# Pairing Two Helices with a Greasy, Partly Charged Surface

The target is a DUF4157 domain-containing protein from Fulvivirgaceae. Its binding site poses a mixed chemical problem. One helix offers a largely hydrophobic face, with Phe45, Leu49, Met51 and Phe55, and the loops add Leu52, Phe53, Phe102 and Phe103. Yet Arg100 and Lys101 bring positive charge, Glu50 brings negative charge, and polar backbone groups lie within reach. A binder must cover the grease without leaving those polar groups poorly matched.

The binder is a minibinder that meets this surface with two helices. Read each binding effect here as a prediction from computed structures; neither the structures nor the outcomes have been measured.

Target sequence: MIPFQIATNKKLFGQYDGFSFFVFIFYWKGCKQKDEIINHELIHFYQQLEMLFIFHWLLYLLFYGIARLKGKDHMTAYYTIPFEKEAYAFEKDMQYTMHRKFFAWLRFV

Starting binder sequence: DELVKVLEVQFLMFKIIYKLLGGNPKLTKIITKIHIIYIIMTIKSYEQNRKQYKKYLKKKKKQ

Structure prediction before any mutation:
Amino acid sequence: MIPFQIATNKKLFGQYDGFSFFVFIFYWKGCKQKDEIINHELIHFYQQLEMLFIFHWLLYLLFYGIARLKGKDHMTAYYTIPFEKEAYAFEKDMQYTMHRKFFAWLRFV
Amino acid sequence: DELVKVLEVQFLMFKIIYKLLGGNPKLTKIITKIHIIYIIMTIKSYEQNRKQYKKYLKKKKKQ
Repeated sequence: MIPFQIATNKKLFGQYDGFSFFVFIFYWKGCKQKDEIINHELIHFYQQLEMLFIFHWLLYLLFYGIARLKGKDHMTAYYTIPFEKEAYAFEKDMQYTMHRKFFAWLRFV
Repeated sequence: DELVKVLEVQFLMFKIIYKLLGGNPKLTKIITKIHIIYIIMTIKSYEQNRKQYKKYLKKKKKQ
């Protein structure tokens, strides 16, 4: 079943509970809200899928970089990325990706 | 249909990539194989979602 869910023994990159990469979702076994973290990363999978993964990654860095150039700290820059805004807005809706609209993240720009 | 819209945008993105290859035959062959795999992966993902959503709606209706 795509994407494949992989449980990890340690937090991703030392600090994150979840990570989405190609057809894989990684989540830390010790997380408290496993279903929400998996769904959050599943939203990122569909964002990446519609944009060939590479274009999503480039835009992600671009949005982050713009926020940092405007003087925002790391966490503020992170939470203002449109992809993260969409994911946080719908991470509790377990049916969201089943009816997610084409390029839904644009509404958060 | 969202699948068709996504495939159309992906095709436009691949057209940009093909143009950047400058007609290089080795790179074009590699990217074409990736494009085919990508189409299959996209169709599989969206068909899986459609099946799951239909199951969800059937369960909700029977409650």

The starting binder is the first template. Each candidate adds one or more mutations to the current template, and these are carried forward only if the candidate is predicted to bind better. Otherwise the template stays as it was.

## 1. Glu2→Tyr

Glu2 sits near the start of binder helix 1. In the template it packs against target Lys101 and its side chain hydrogen-bonds to the backbone of Phe102. As a result of Glu2→Tyr, predicted affinity toward the target is neither gained nor lost. Tyr2 gives up the hydrogen bond but lies against Arg100, Lys101 and Phe102. The wider aromatic contact probably compensates for the lost polar one.

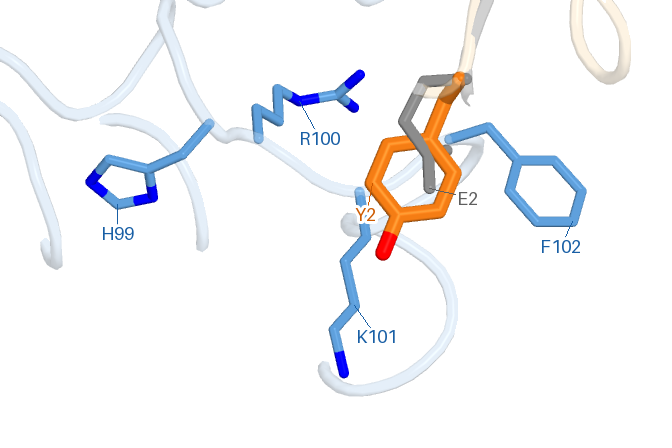
Close-up of Glu2→Tyr, with the old side chain in gray, the new one in orange, and target residues His99, Arg100, Lys101 and Phe102 in blue. In every panel, a dashed line is a polar contact in that particular model; the text follows the consensus of the predictions, so the two can differ.

## 2. Met13→Ile

Met13, in the middle of binder helix 1, reaches four target residues: Met51, Leu52, Phe55 and Phe103. Probably, Met13→Ile leaves the binder binding the target less tightly, according to the model. Ile13 keeps Leu52 and Phe55 but loses Met51 and Phe103, and binder Ile17 also loses its contact with Phe55. Both side chains are hydrophobic, so the likely problem is the shorter reach of isoleucine.

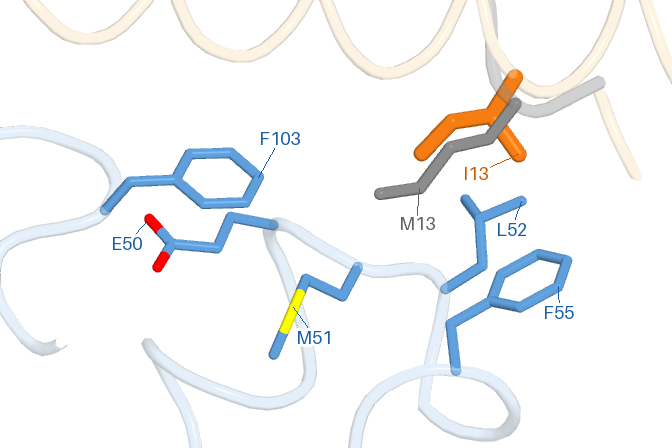
Close-up of Met13→Ile with target residues Glu50, Met51, Leu52, Phe55 and Phe103.

## 3. Glu2→Gln, Lys5→Phe, Gln10→Arg and Tyr38→Phe

This candidate combines four mutations. Glu2 contacts target Lys101 and Phe102, and Lys5 packs on Phe102. The Gln10 side chain hydrogen-bonds to the backbone of Leu49 and rests on Leu52. On helix 2, Tyr38 hydrogen-bonds to the backbone of Gln48, Leu49 and Leu52 while covering Leu49, Leu52 and Phe53. Together, the four mutations are expected to weaken binding severely. The model no longer places the binder with confidence, so there are no new contacts to interpret, and the loss cannot be assigned to any one mutation.

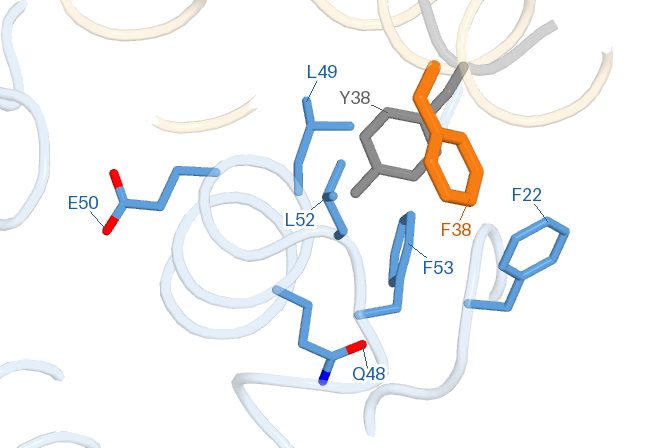
Close-up of Tyr38→Phe with target residues Phe22, Gln48, Leu49, Glu50, Leu52 and Phe53.

## 4. Tyr53→Arg

Tyr53 lies toward the far end of binder helix 2, where it packs on target Met98. The Tyr53→Arg change is predicted to be neutral for binding. Arg53 keeps Met98 and adds His99. Arginine's long chain can probably cover a methionine about as well as the tyrosine ring does.

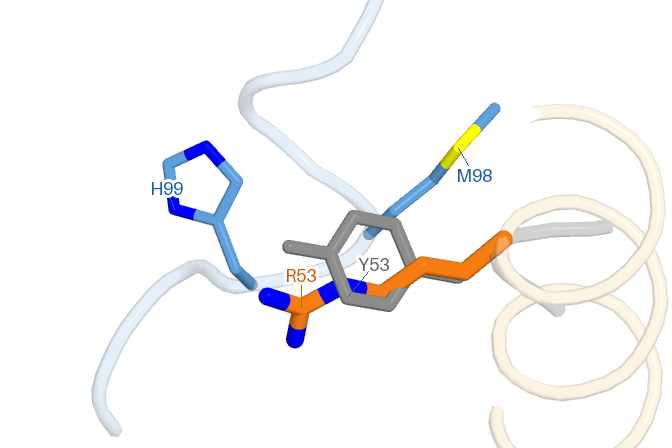
Close-up of Tyr53→Arg with target residues Met98 and His99.

## 5. Glu2→Trp, Gln52→Phe, Tyr53→Leu and Tyr56→His

Here one mutation falls on helix 1 and three on helix 2. Glu2 has the contacts already described, Gln52 and Tyr53 both pack on target Met98, and Tyr56 packs on Gln95. Should these four mutations be made, recognition of the target will, by prediction, deteriorate. Trp2 still touches Lys101, but the hydrogen bond to Phe102 is gone. Phe52, Leu53 and His56 hold no steady contact with the target, and binder Met41 loses Leu49. The end of helix 2 has apparently lost its grip, though which mutation is responsible remains open.

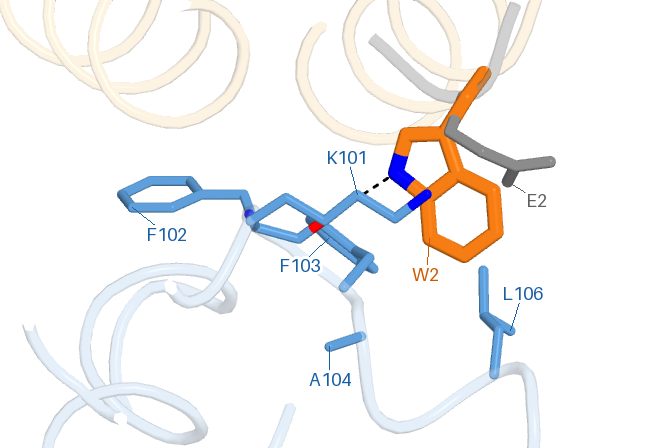
Close-up of Glu2→Trp, the old binder laid onto the new pose, with target residues Lys101, Phe102, Phe103, Ala104 and Leu106.

## 6. Ile17→Thr

Ile17 sits one helical turn beyond Met13 and packs on target Phe55. Applied to this binder, Ile17→Thr is predicted to be detrimental to binding the target. Thr17 makes only a marginal contact with Phe55. Threonine is smaller in its greasy part and carries a hydroxyl, so it is probably a poorer partner for an aromatic ring.

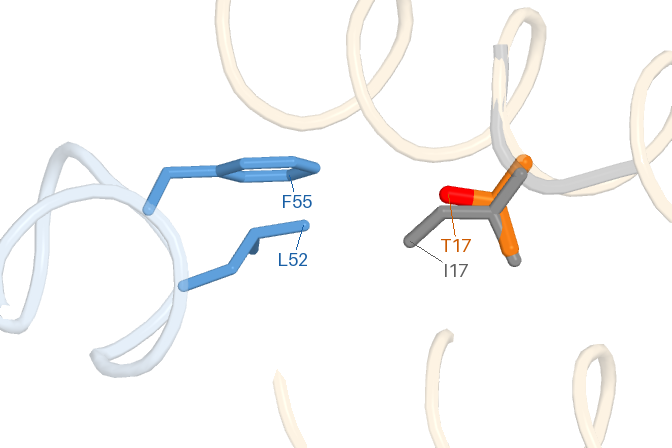
Close-up of Ile17→Thr with target residues Leu52 and Phe55.

## 7. Thr42→Val

Thr42, on binder helix 2, has only a slight contact with target Leu49. As a result of Thr42→Val, predicted affinity toward the target is lost. Val42 itself packs properly on Leu49, and binder Val6 gains Phe102. Elsewhere, however, binder Met41 loses Phe53, the backbone of binder Ser45 loses its hydrogen bond to target Tyr46, and binder Tyr46 loses its packing on that same target tyrosine. The local gain probably does not pay for the losses around it.

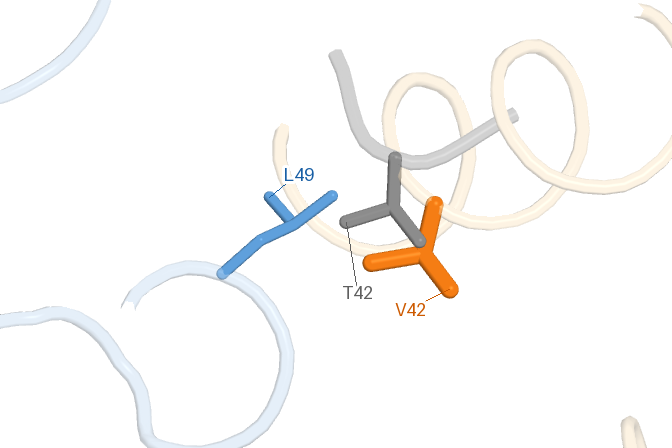
Close-up of Thr42→Val with target residue Leu49.

## 8. Glu2→Arg, Val6→Thr, Gln10→Ile and Met41→Phe

Three of these mutations are on helix 1 and one is on helix 2. Glu2 and Gln10 have their familiar contacts, Val6 packs on target Glu50, and Met41 packs on Val23, Leu49 and Phe53. Probably, this combination leaves the binder binding the target less tightly, again as a prediction. The whole pose shifts. Arg2 now lies against Leu106 and Arg107, Thr6 against Phe102 and Phe103, and Ile10 against Phe103, while Phe41 has no steady partner. Several neighboring contacts are exchanged as well. Placing Arg2 beside the like-charged Arg107 is plausibly unfavorable, but the four effects cannot be separated.

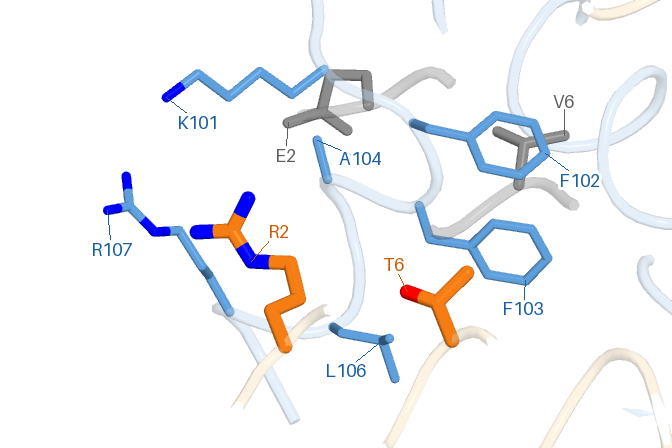
Close-up of Glu2→Arg and Val6→Thr, the old binder laid onto the new pose, with target residues Lys101, Phe102, Phe103, Ala104, Leu106 and Arg107.

## 9. Gln10→Lys

This candidate changes Gln10 alone, the residue that hydrogen-bonds to the backbone of target Leu49 and packs on Leu52. Gln10→Lys is expected to weaken binding by a large margin. The binder can no longer be placed confidently, so no replacement contacts can be read. A positive charge probably sits badly where an uncharged side chain had met both backbone and leucine.

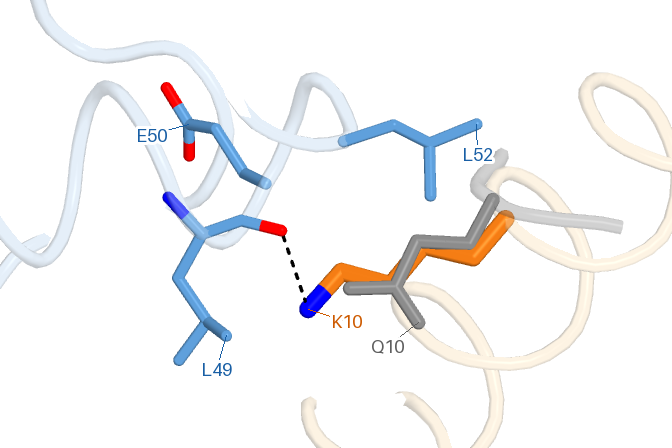
Close-up of Gln10→Lys with target residues Leu49, Glu50 and Leu52.

## 10. Tyr46→Phe

Binder Tyr46, on helix 2, packs on target Tyr46 and Leu49. The mutation removes only its hydroxyl group. The Tyr46→Phe change hurts binding in the model. Phe46 loses target Tyr46 and keeps little more than a graze of Leu49. The lost packing fits the outcome, but the contacts do not show why the hydroxyl should matter so much.

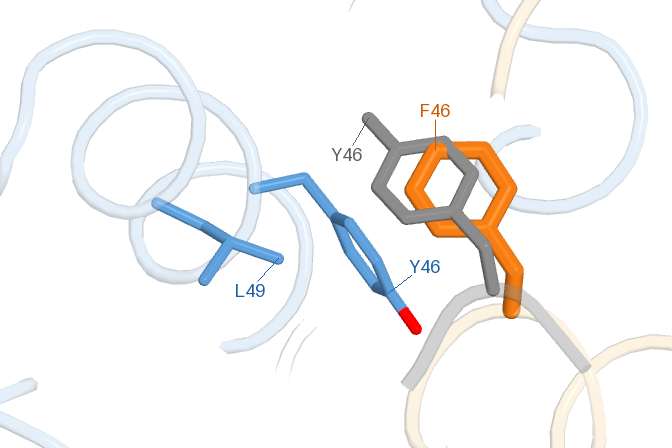
Close-up of binder Tyr46→Phe with target residues Tyr46 and Leu49.

## 11. Gln48→Arg

Gln48, on binder helix 2, packs on target Met1, and its side chain hydrogen-bonds to the backbone of Ile2. Should Gln48→Arg be made, recognition of the target is predicted to improve. Arg48 keeps both interactions and adds a hydrogen bond to target Tyr46. Binder Met41 gains Ile2, while the Ser45 backbone gives up its hydrogen bond to Tyr46. The longer, polar arginine probably helps by reaching one more partner. Arg48 joins the template.

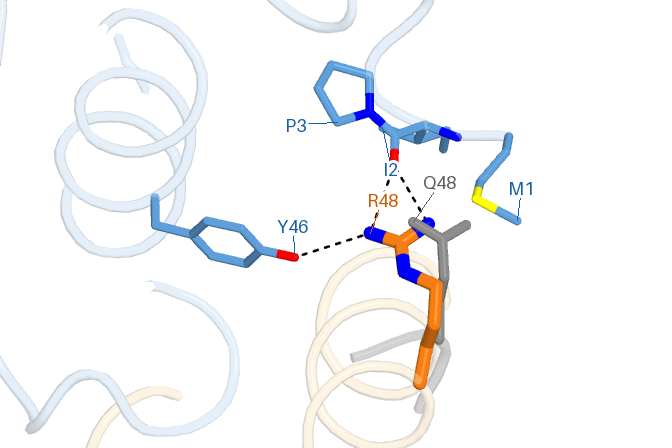
Close-up of Gln48→Arg with target residues Met1, Ile2, Pro3 and Tyr46.

## 12. Gln10→Asn

Gln10 is changed again, this time to a side chain with the same amide group but one carbon shorter. The template residue still bonds to the Leu49 backbone and packs on target Leu52. Applied to this binder, Gln10→Asn is predicted to be detrimental to binding the target. Asn10 keeps Leu52 but loses the hydrogen bond, probably because it is too short.

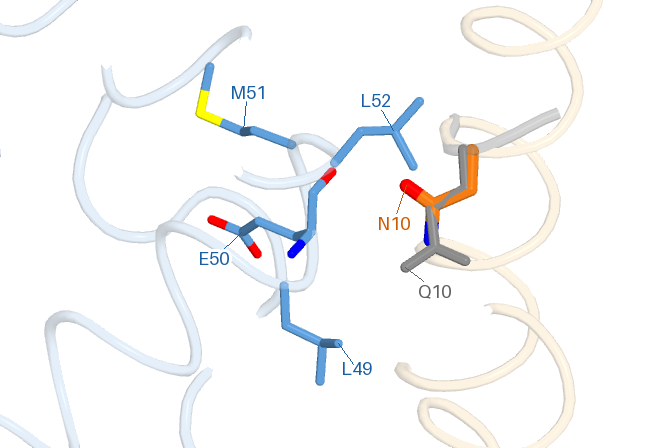
Close-up of Gln10→Asn with target residues Leu49, Glu50, Met51 and Leu52.

## 13. Glu2→His

In the current template, Glu2 packs on both Lys101 and Phe102 of the target and hydrogen-bonds to the Phe102 backbone. As a result of Glu2→His, much of the predicted affinity toward the target is lost. His2 retains only Lys101, and binder Val9 loses its contact with Phe102. Fewer contacts fit a weaker interface, but they do not fully explain so large a drop.

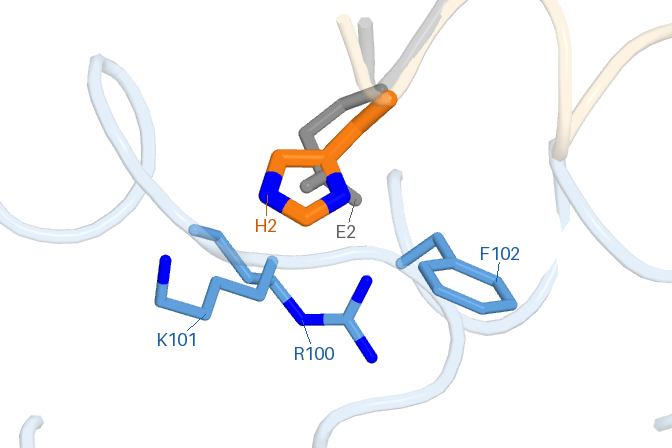
Close-up of Glu2→His with target residues Arg100, Lys101 and Phe102.

## 14. Glu2→Ala

Alanine removes nearly all of the Glu2 side chain, and with it the means to pack on target Lys101 and Phe102 or to bond to the Phe102 backbone. Probably, Glu2→Ala leaves the binder binding the target less tightly, as far as the model can tell. Ala2 only grazes Arg100 and Phe102. Binder Val6 gains Phe102, which apparently does not make up for a side chain too small to engage the loop.

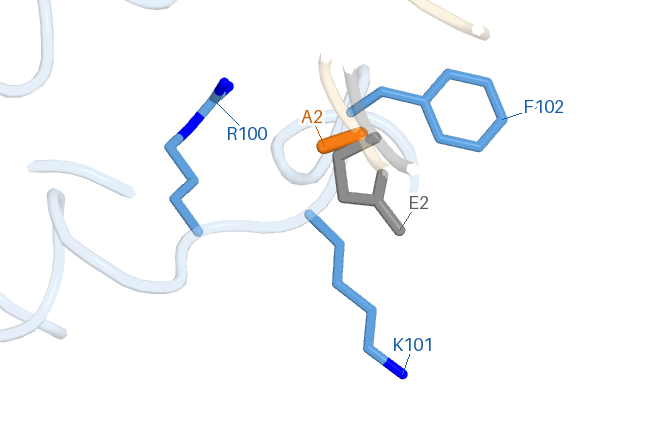
Close-up of Glu2→Ala with target residues Arg100, Lys101 and Phe102.

## 15. Glu2→Arg

This mutation reverses the charge at position 2, replacing the Glu2 that contacts target Lys101 and Phe102. Glu2→Arg is expected to weaken binding. Arg2 is far from idle: its side chain hydrogen-bonds to the backbone of Thr97, Met98 and Arg100 and packs on His99, while binder Val6 gains Phe102. A plausible reason for the loss is that a positive side chain suits a loop containing Arg100 and Lys101 less well than a negative one.

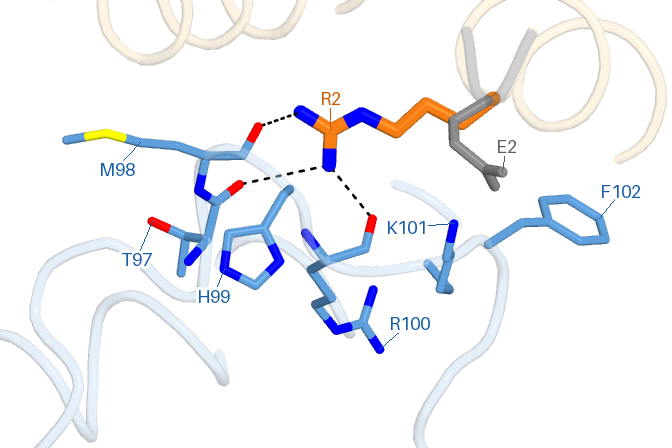
Close-up of Glu2→Arg with target residues Thr97, Met98, His99, Arg100, Lys101 and Phe102.

## 16. Tyr38→Lys

Tyr38 hydrogen-bonds to the backbone of target Leu49 and Leu52 and packs on Leu49, Leu52 and Phe53. The Tyr38→Lys change hurts binding badly, by prediction. No dependable placement of the binder remains, and so no new contacts can be described. Lysine lacks an aromatic ring and brings a charge, probably a poor exchange beside two leucines and a phenylalanine.

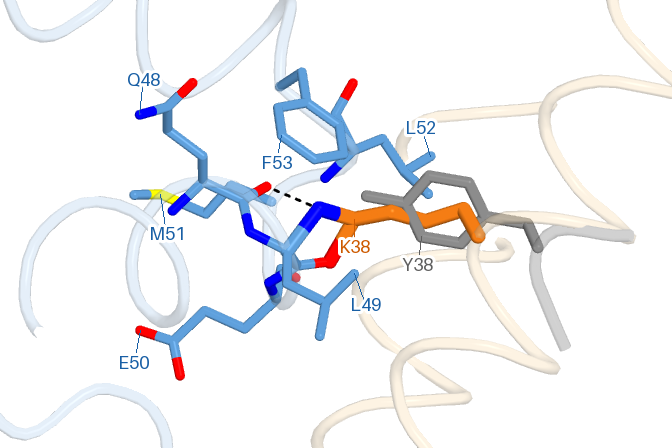
Close-up of Tyr38→Lys with target residues Gln48, Leu49, Glu50, Leu52, Met51 and Phe53.

## 17. Lys5→Pro, Ile34→Leu, Ile39→Ser and Gln52→Leu

Lys5 packs on target Phe102 and Gln52 on Met98, while Ile34 and Ile39 have no steady target contact. Should these four mutations be made, recognition of the target is predicted to improve. Pro5 and Leu52 keep the contacts of the residues they replace, and Leu34 and Ser39 still touch nothing on the target. Unchanged Glu2 gains a salt bridge with Lys101, though Glu2 and Val9 both lose packing on Phe102. The contacts do not reveal which mutation helps. All four enter the template.

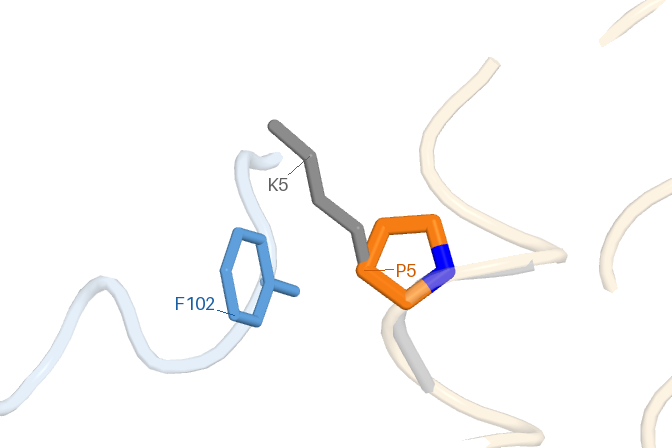
Close-up of Lys5→Pro with target residue Phe102.

## 18. Ser45→Leu

Ser45, on binder helix 2, packs on target Tyr46. Applied to this binder, Ser45→Leu is predicted to be beneficial for binding the target. Leu45 turns to Ile2 and Phe45 of the target instead. Binder Glu2 and Val9 regain Phe102 and Ile16 gains Phe55, while Arg48 loses its hydrogen bond to Tyr46. A larger hydrophobic side chain probably suits these greasy neighbors better than a small polar serine. Leu45 is carried forward.

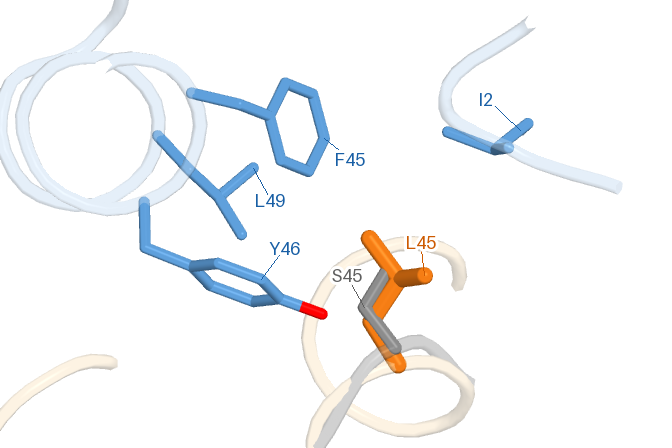
Close-up of Ser45→Leu with target residues Ile2, Phe45, Tyr46 and Leu49.

## 19. Met13→Arg

Met13 now packs on target Met51, Leu52 and Phe55. As a result of Met13→Arg, predicted affinity toward the target is lost, and by a wide margin. Arg13 bonds through its side chain to the Glu50 backbone and still packs on Leu52, but Met51 and Phe55 are lost. Glu2 also loses its contacts with Phe102, and Val6 its contact with Glu50. Some contacts appear elsewhere, but a charged side chain is probably a poor substitute in this hydrophobic patch.

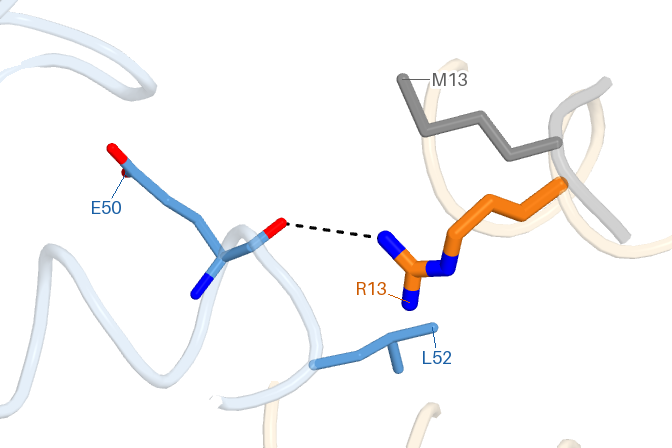
Close-up of Met13→Arg, the old binder laid onto the new pose, with target residues Glu50 and Leu52.

## The overall best design

The best design is the template that gained Leu45. It carries Pro5, Leu34, Ser39, Leu45, Arg48 and Leu52, and is predicted to bind far better than the starting binder.

Final binder sequence: DELVPVLEVQFLMFKIIYKLLGGNPKLTKIITKLHIIYSIMTIKLYERNRKLYKKYLKKKKKQ

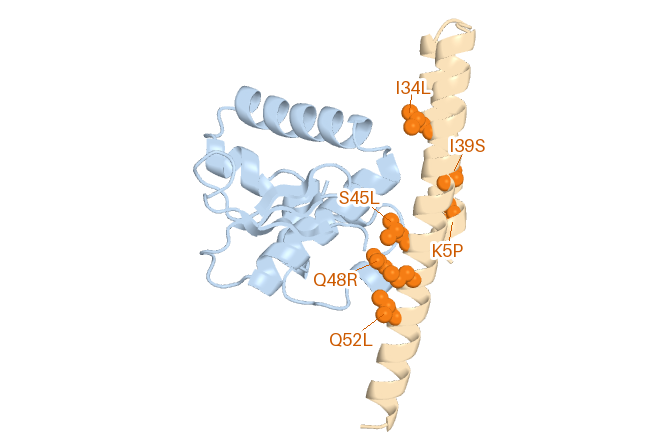
The whole final complex, with the target in pale blue, the binder in pale orange, and the side chains that differ from the start as orange spheres.

## What this target wants from a binder

The predictions favor a hydrophobic core on helix 1. Position 13 wants a long, uncharged, greasy side chain: methionine is favored over isoleucine, and strongly over arginine. Position 17 favors isoleucine over threonine against target Phe55. Between them and the helix start, position 10 favors glutamine, long enough to reach the Leu49 backbone and free of charge. Asparagine loses that bond, and lysine loses the confident pose altogether.

At position 2, facing Lys101 and Phe102, glutamate is favored. Tyrosine did about as well in the starting binder, whereas alanine, arginine and especially histidine are disfavored.

On helix 2, position 38 favors tyrosine, which combines aromatic packing with backbone hydrogen bonds; lysine is strongly disfavored. Position 46 also favors tyrosine over phenylalanine, and position 42 favors threonine over valine. Leucine at 45 and arginine at 48 are each supported by a mutation tested alone. Position 53 seems more forgiving, since arginine matched tyrosine there. The benefit of Pro5, Leu34, Ser39 and Leu52 is known only for the group.

What the predictions advise against is positive charge at positions 2, 10, 13 and 38, and trimming side chains that reach the target. Arginine at 48 shows that positive charge is not a fault everywhere. Nor is a new contact enough in itself: valine at 42 and arginine at 2 both gained some, yet both were predicted to bind less tightly.